# Side-chain replacements in a nanobody against Shewanella CutA

The target was the divalent-cation tolerance protein CutA from Shewanella. The site combined helical residues, loops rich in proline and acidic side chains, and strands bearing aromatic rings and glutamates. The binder was a nanobody, which met this surface mainly through its CDR2 and CDR3 loops.

Target sequence: MQPEYLMVITTCPDHDCAQRIASALVQAKLAACVQIVSPVTSVYHWQEQVCQETEYPLHIKCQAKHYQQLQQELQNLHPYEVPQIVAVPLTYGLPAYFDWIKDTTQP

Starting nanobody: QVQLQESGGGLVQAGGSLRLSCAASGYTSSIGSMGWYRQAPGKEREFVAAIYRNGYLRYADSVKGRFTISRDNAKNTVYLQMNSLKPEDTAVYYCAASRLGRNNPDYWGQGTQVTVSS

Modelled complex:
Amino acid sequence: MQPEYLMVITTCPDHDCAQRIASALVQAKLAACVQIVSPVTSVYHWQEQVCQETEYPLHIKCQAKHYQQLQQELQNLHPYEVPQIVAVPLTYGLPAYFDWIKDTTQP
Amino acid sequence: QVQLQESGGGLVQAGGSLRLSCAASGYTSSIGSMGWYRQAPGKEREFVAAIYRNGYLRYADSVKGRFTISRDNAKNTVYLQMNSLKPEDTAVYYCAASRLGRNNPDYWGQGTQVTVSS
């Protein structure tokens, strides 16, 4: 069973980058809404060490049928060589909200 | 392996300018981002500026409007133009590079001293 709607998650190095990507995805009608989330501390293994850095998550609401195009555009905009780009299905939601996502995402 | 060589440091009066250069050599095709960090005596190394593979520029708040990072891809060289220098900009400046273009560098240069006198 394939989901119809997704939340796509990526993380940016600073707020200006997050704003640029969020605006671009909405203007391209690939995303209905992009939330720029408060900064998080990312903890991960790097070169035999556990490292920390501050990152700015984006929560991107979109239709699943546009995911491949959205992923490609996000890769083009993102400054990292291998950015975090993952998706979770929106299994339940207010029907009118889902209708709005569908009506506003026509790239 | 990637080697980074800084140059352009020196002594300058407050309000003056300097241009730092960092030439990369070795396996430079693996570099996703390059940038600058600095370390003043008794302080931790801090981020200054970076240029990412796709051209995105990032600056520390303390240098925005005064410093400009740029790149010459043909020479595998990045530059840091430092204008309106202040005594608090005095530090050893390190070039840094990351293979994945993230904020954690894989490679570091030896550092070049910048001293801003009042």

All structures and changes in binding described here were computed, and none was measured. Residues are numbered sequentially along each chain, not by an antibody convention. Each step modified the current lead, meaning the best design up to that point, and was compared with it.

## Step 1: Tyr56→Pro

Tyr56 in CDR2 lay against the target's Asp14, Cys17, Arg20 and Pro79, forming hydrogen bonds to Asp14 and the Cys17 backbone. With proline there, the nanobody was predicted to bind far more weakly, and the replacement was dropped. No reliable pose emerged. Proline has neither the reach nor the hydroxyl of tyrosine, and it may also have distorted the loop.

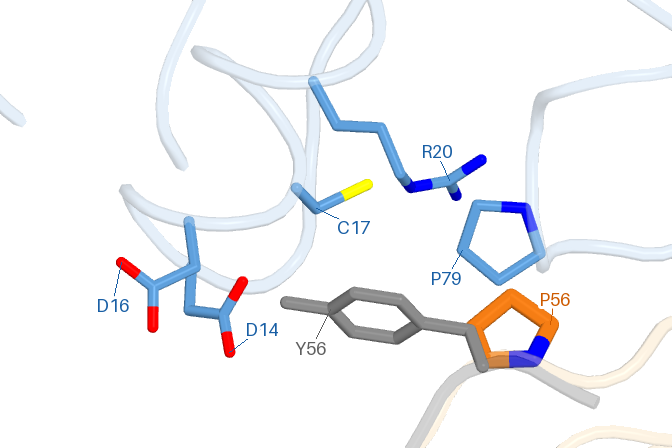
Tyr56→Pro laid onto the earlier pose near target Asp14, Cys17, Arg20 and Pro79, with the old side chain gray, the new one orange and target residues blue. The close-ups each come from a single predicted structure, whose polar contacts are dashed; only those that persist from model to model count as bonds in the text.

## Step 2: Tyr52→Phe

The ring of Tyr52, also in CDR2, rested on the target's Pro79 and Tyr80. Predicted binding was essentially unchanged by phenylalanine, so the lead kept tyrosine. The new ring touched the same residues, suggesting that the hydroxyl mattered little. Elsewhere, Arg58 gained a salt bridge to target Asp14, while Asp106 gained a hydrogen bond to target Trp46 and Asn104 lost contact with it.

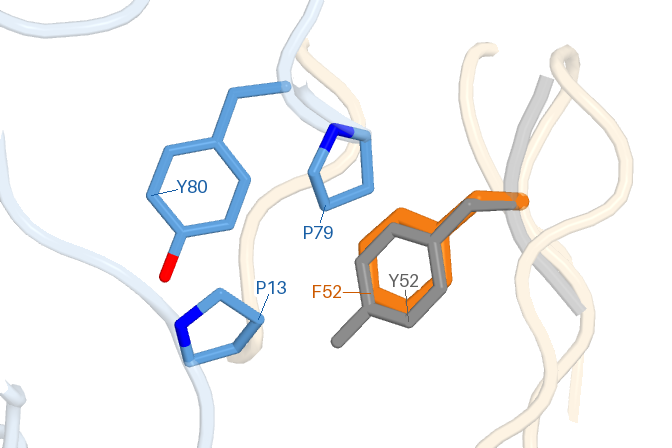
Tyr52→Phe beside target Pro13, Pro79 and Tyr80.

## Step 3: Arg58→Asn and Leu100→Ile

Arg58 in CDR2 contacted the target's Pro13 and Asp14. Leu100 in CDR3 leaned on target Trp46 and shared a backbone hydrogen bond with Glu81. The double replacement scored far below the current lead and was discarded. Its placement on the target was uncertain. Losing a long cation beside Asp14 or adding a branch near the CDR3 backbone could each have been responsible.

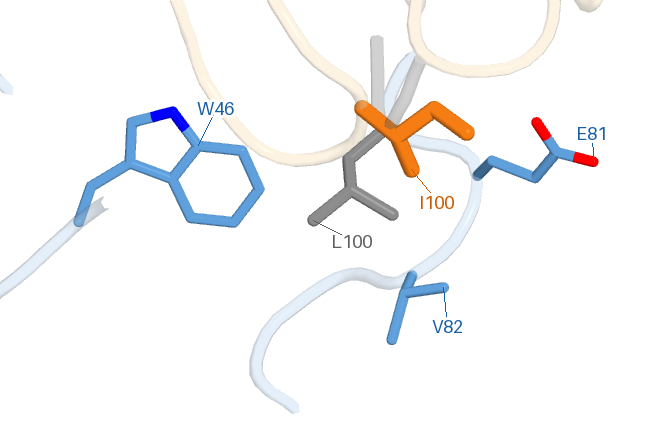
Leu100→Ile near target Trp46, Glu81 and Val82.

## Step 4: Asp106→Tyr

Asp106 in CDR3 touched the target's Trp46 and Gln47 and was hydrogen-bonded to the latter. Tyrosine was predicted to weaken binding and was not kept. The model gave no dependable pose, but a bulky ring may have fitted poorly where a compact carboxylate had accepted a hydrogen bond.

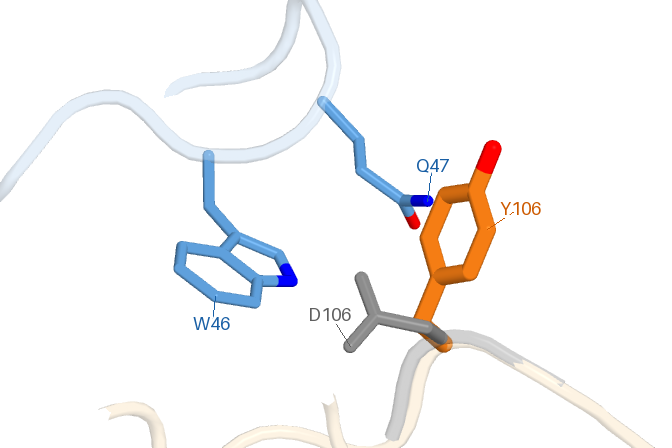
Asp106→Tyr laid onto the earlier pose beside target Trp46 and Gln47.

## Step 5: Arg53→Leu

Arg53 in CDR2 formed a salt bridge with the target's Glu81. Predicted binding was greatly reduced with leucine, and arginine stayed. The variant could not be positioned with confidence. Leucine cannot pair with a carboxylate, so the lost charge was a likely cause.

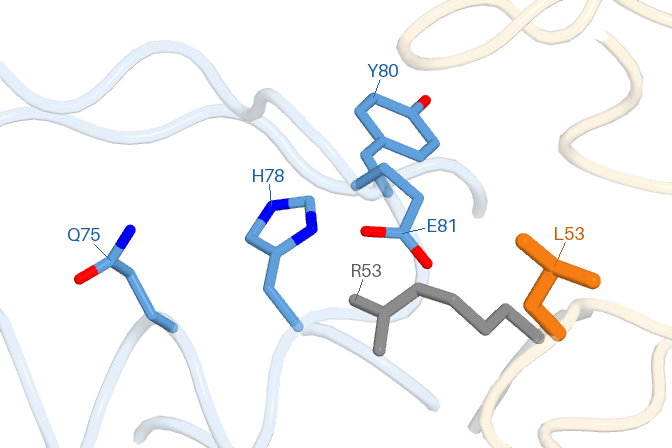
Arg53→Leu near target His78, Tyr80 and Glu81.

## Step 6: Leu100→Gly and Asn104→Gln

Both CDR3 residues touched the target's Trp46. Leu100 also made its backbone bond to Glu81, and Asn104 was hydrogen-bonded to target Tyr44. This variant scored above the starting design and became the current lead.

Gly100 preserved the backbone bond, while Gln104 reached target Cys51. The Tyr44 bond and both contacts with Trp46 disappeared, so the contacts did not readily explain the gain. Glycine may have let the loop relax, or the longer glutamine may have fitted better, but neither was tested alone.

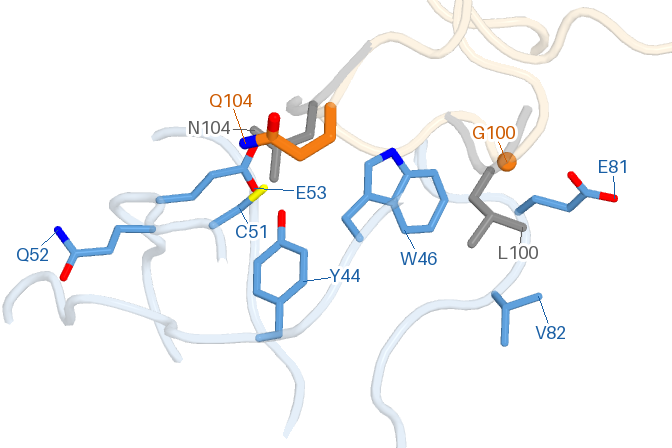
Asn104→Gln and Leu100→Gly near target Tyr44, Trp46, Cys51 and Glu81.

## Step 7: Asn54→His

Asn54 in CDR2 touched the target's Pro79 and formed hydrogen bonds to the backbone of Leu77 and His78, where a helix gave way to a loop. The histidine variant was predicted to bind more weakly and was set aside. It kept the proline contact but lost the hydrogen bonds, probably because its ring could not reproduce the geometry of the small amide.

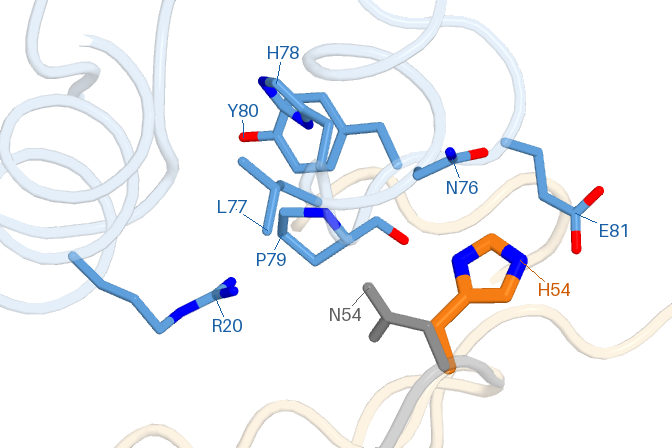
Asn54→His beside target Leu77, His78 and Pro79.

## Step 8: Tyr52→Glu

Tyr52 still lay against the target's Pro79 and Tyr80. Glutamate scored far below the current lead, which was retained. No trustworthy pose was found. Since phenylalanine had been tolerated, this patch seemed to favor a ring over a charged group that is costly to strip of water.

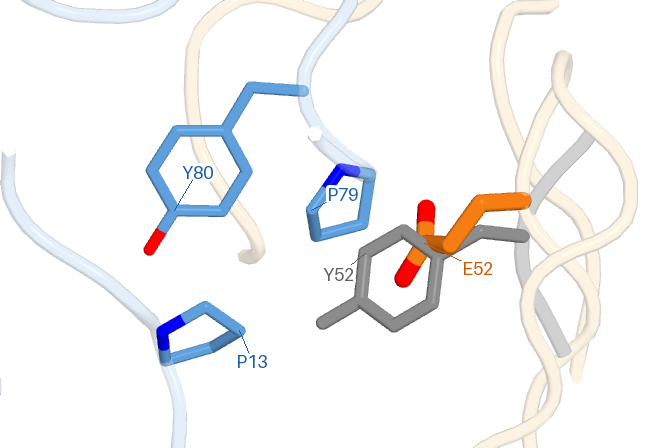
Tyr52→Glu near target Pro13, Pro79 and Tyr80.

## Step 9: Tyr56→Pro and Gly100→Glu

Tyr56 held its contacts with the target's Asp14, Cys17, Arg20 and Pro79, and Gly100 its backbone bond to Glu81. Together the replacements were predicted to weaken binding severely, and neither was kept. The pose was unresolved. Proline alone had caused a large drop in step 1, so little could be inferred about Glu100.

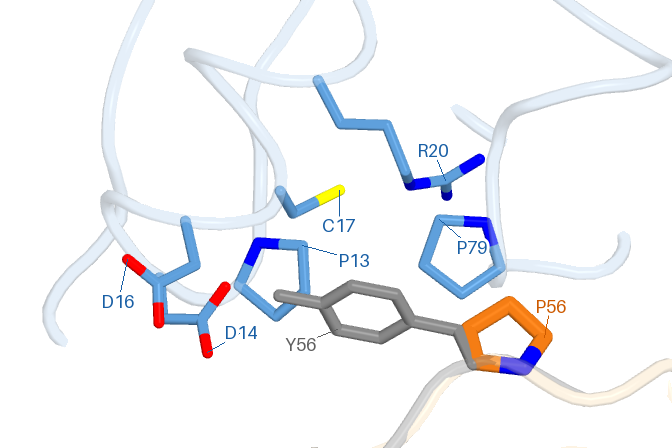
Tyr56→Pro laid onto the earlier pose near target Asp14, Cys17, Arg20 and Pro79.

## Step 10: Tyr56→Asn

Asparagine was next placed where Tyr56 spanned the target's Asp14, Cys17, Arg20 and Pro79. Predicted binding was sharply reduced, leaving the lead as it was. The model did not settle on a pose. Although asparagine can form hydrogen bonds, it was probably too short to reach the same partners or cover the same surface.

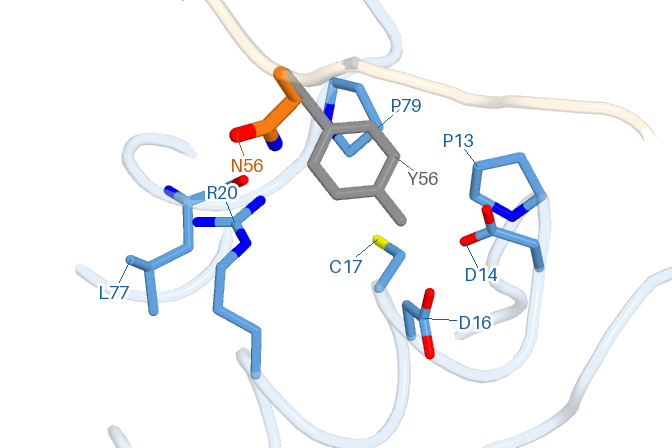
Tyr56→Asn laid onto the earlier pose near target Asp14, Cys17, Arg20 and Pro79.

## Step 11: Asn103→Lys

Asn103 in CDR3 only grazed the target's Pro13, Glu53 and Tyr80. With lysine, the nanobody was predicted to bind more tightly, and this design became the current lead.

Lys103 lay along Pro13 and Glu53 and formed hydrogen bonds to the backbone of target Pro13 and Thr54. Its length apparently brought an amino group within reach of backbone carbonyls. The acidic surroundings may also have suited its charge, although it formed no salt bridge.

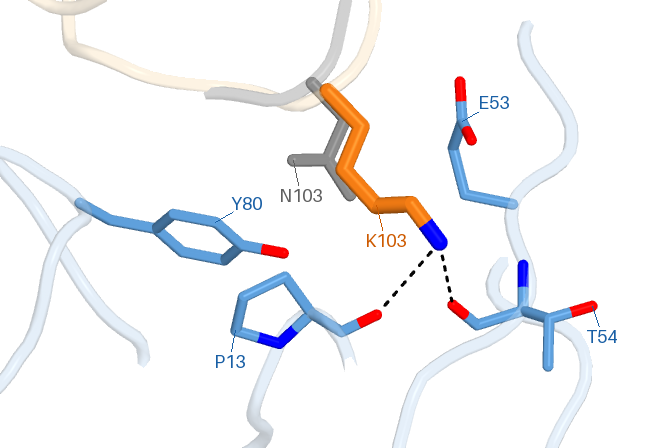
Asn103→Lys among target Pro13, Glu53, Thr54 and Tyr80.

## Step 12: Tyr56→Trp

Tryptophan replaced the ring that covered the target's Cys17, Arg20 and Pro79 and bonded to Asp14 and the Cys17 backbone. The variant scored far below the current lead and was rejected. Its pose was unreliable. Aromatic character alone seemed insufficient, perhaps because the wider indole lacked a hydroxyl at its tip.

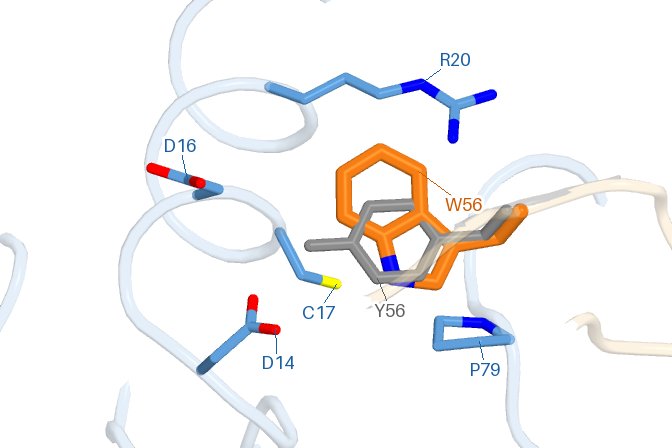
Tyr56→Trp near target Asp14, Cys17, Arg20 and Pro79.

## Step 13: Lys103→Pro

Lys103 touched the target's Pro13 and Glu53 and bonded to the backbone of Pro13 and Thr54. Proline was predicted to weaken binding greatly, so lysine remained. Pro103 contacted target Glu53 and Tyr80 but made neither hydrogen bond, and Asp106 lost a bond to target Trp46. As with asparagine, short reach was a likely handicap, perhaps compounded by a stiffer loop.

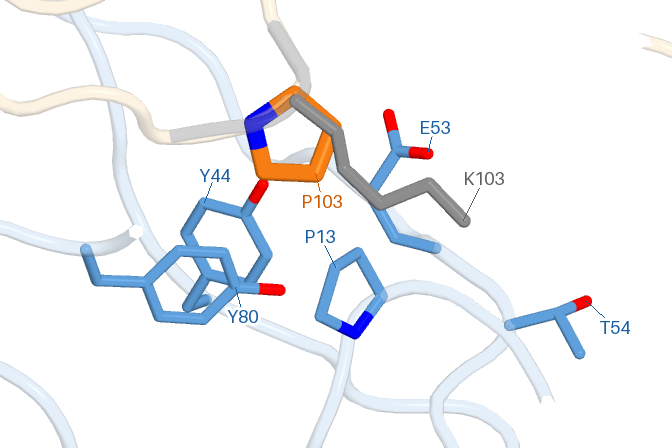
Lys103→Pro near target Pro13, Glu53, Thr54 and Tyr80.

## Step 14: Arg99→Trp

Arg99 in CDR3 made only glancing contact with the target's Trp46 and Gln47. Predicted binding was reduced with tryptophan, and the replacement was not adopted. The new side chain remained just as peripheral, so the contacts did not explain the decline.

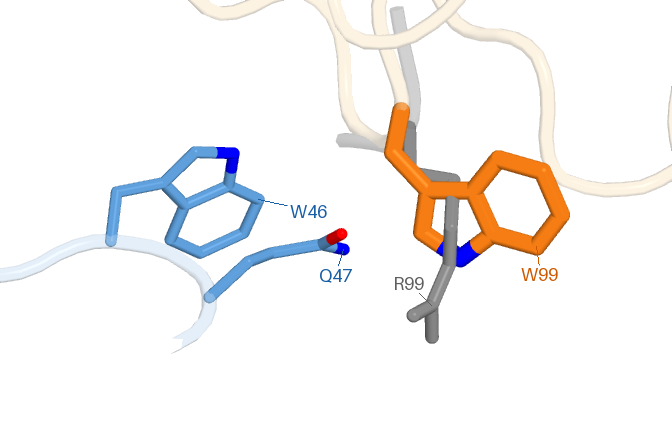
Arg99→Trp near target Trp46 and Gln47.

## Step 15: Gly100→Asp

Gly100 met the target only through its backbone bond to Glu81. Aspartate scored about level with the current lead, and glycine was retained. Asp100 kept that bond and touched target Trp46. Gln104 gained contact and a hydrogen bond with target Glu53, while Asp106 lost its bond to Trp46. These shifts may have offset one another, and glycine was evidently not essential.

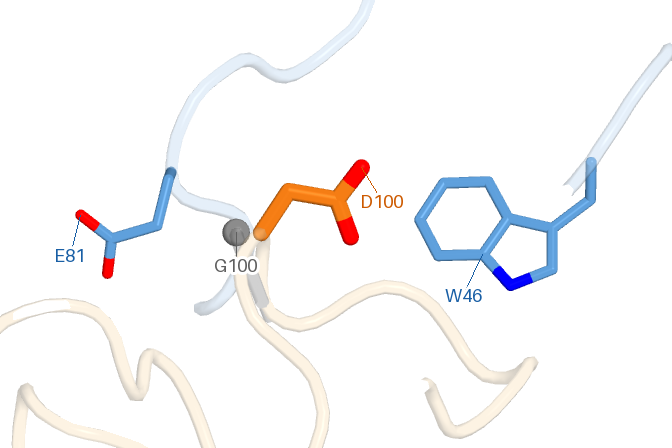
Gly100→Asp beside target Trp46 and Glu81.

## Step 16: Ser33→Trp

Ser33 in CDR1 had no persistent contact with the target. Tryptophan was predicted to strengthen binding, and the variant became the current lead.

Trp33 made no lasting target contact either. However, Arg102 now rested against target Tyr44 and Gln104 formed a hydrogen bond to Glu53, while the backbone bond between Gly100 and target Glu81 was lost. The benefit was presumably indirect, with the large ring perhaps supporting CDR3 in a different position.

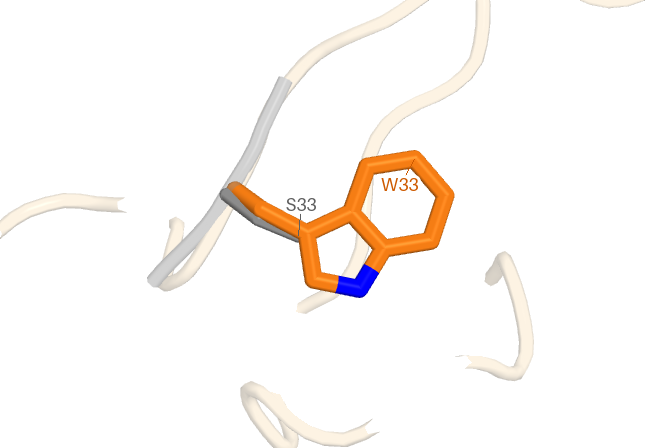
Ser33→Trp, with no target residue close enough to be drawn.

## Step 17: Gly101→Tyr and Gln104→Leu

In CDR3, Gly101 brushed the target's Tyr80, while Gln104 lay against Trp46 and Cys51 and was hydrogen-bonded to Glu53. The pair scored below the current lead and was not carried forward.

Tyr101 contacted target Glu81 and Val82, and Leu104 touched Tyr44, Trp46, Cys51 and Glu53 without the hydrogen bond. Gly100 regained its bond to Glu81, Lys103 shifted its packing from Glu53 to Tyr80, and Asp106 bonded to Gln47 through backbone in place of its earlier bond. The added packing may not have repaid the altered polar contacts, though neither replacement could be singled out.

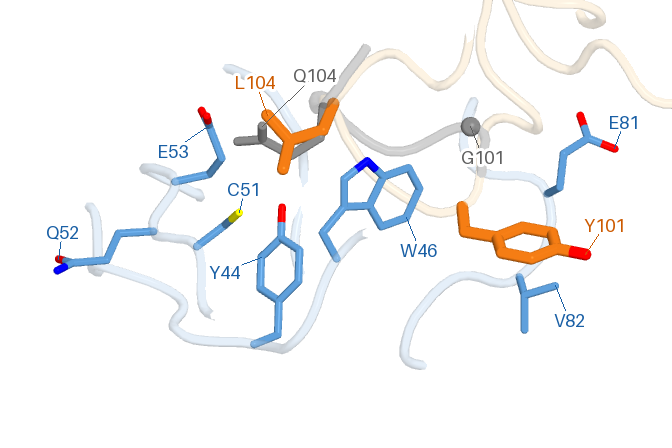
Gln104→Leu and Gly101→Tyr near target Tyr44, Trp46, Cys51, Glu53, Glu81 and Val82.

## The resulting design

The best design overall came from step 16 and carried Ser33→Trp, Leu100→Gly, Asn103→Lys and Asn104→Gln. It was predicted to bind far more tightly than the starting nanobody, and its interface was modelled with confidence.

Final nanobody: QVQLQESGGGLVQAGGSLRLSCAASGYTSSIGWMGWYRQAPGKEREFVAAIYRNGYLRYADSVKGRFTISRDNAKNTVYLQMNSLKPEDTAVYYCAASRGGRKQPDYWGQGTQVTVSS

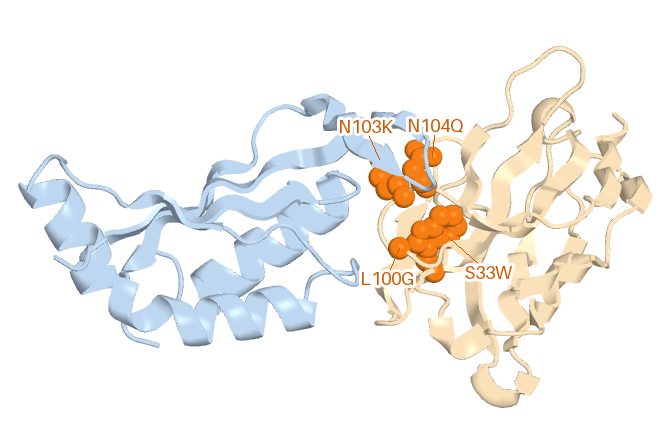
The final complex, with the target pale blue, the nanobody pale orange and the side chains that differ from the start as orange spheres.

## What the target wants from a binder

In CDR2, the predictions favored tyrosine at position 56 against target Asp14, Cys17, Arg20 and Pro79, and an aromatic ring at 52 over Pro79 and Tyr80. They also favored arginine at 53 for Glu81 and a small amide at 54 for the Leu77 and His78 backbone. The binder's Arg58, framework Lys64 and Arg102 met target Asp14, Asp16 and Glu55 respectively, but their individual contributions were not tested.

In CDR3, the predictions favored a long hydrogen-bond donor, lysine, at 103 and a compact acceptor, aspartate, at 106 beside target Trp46 and Gln47. Glycine or aspartate served at 100, and glutamine at 104 was favored only as part of a pair. Tryptophan at 33 in CDR1 appeared to help without steadily touching the target.

The predictions argued against proline, asparagine or tryptophan at 56, an acid at 52, leucine at 53, histidine at 54 and proline at 103. They also disfavored the bulky rings tried at 99 and 106, and extra packing gained at the expense of well-placed hydrogen bonds.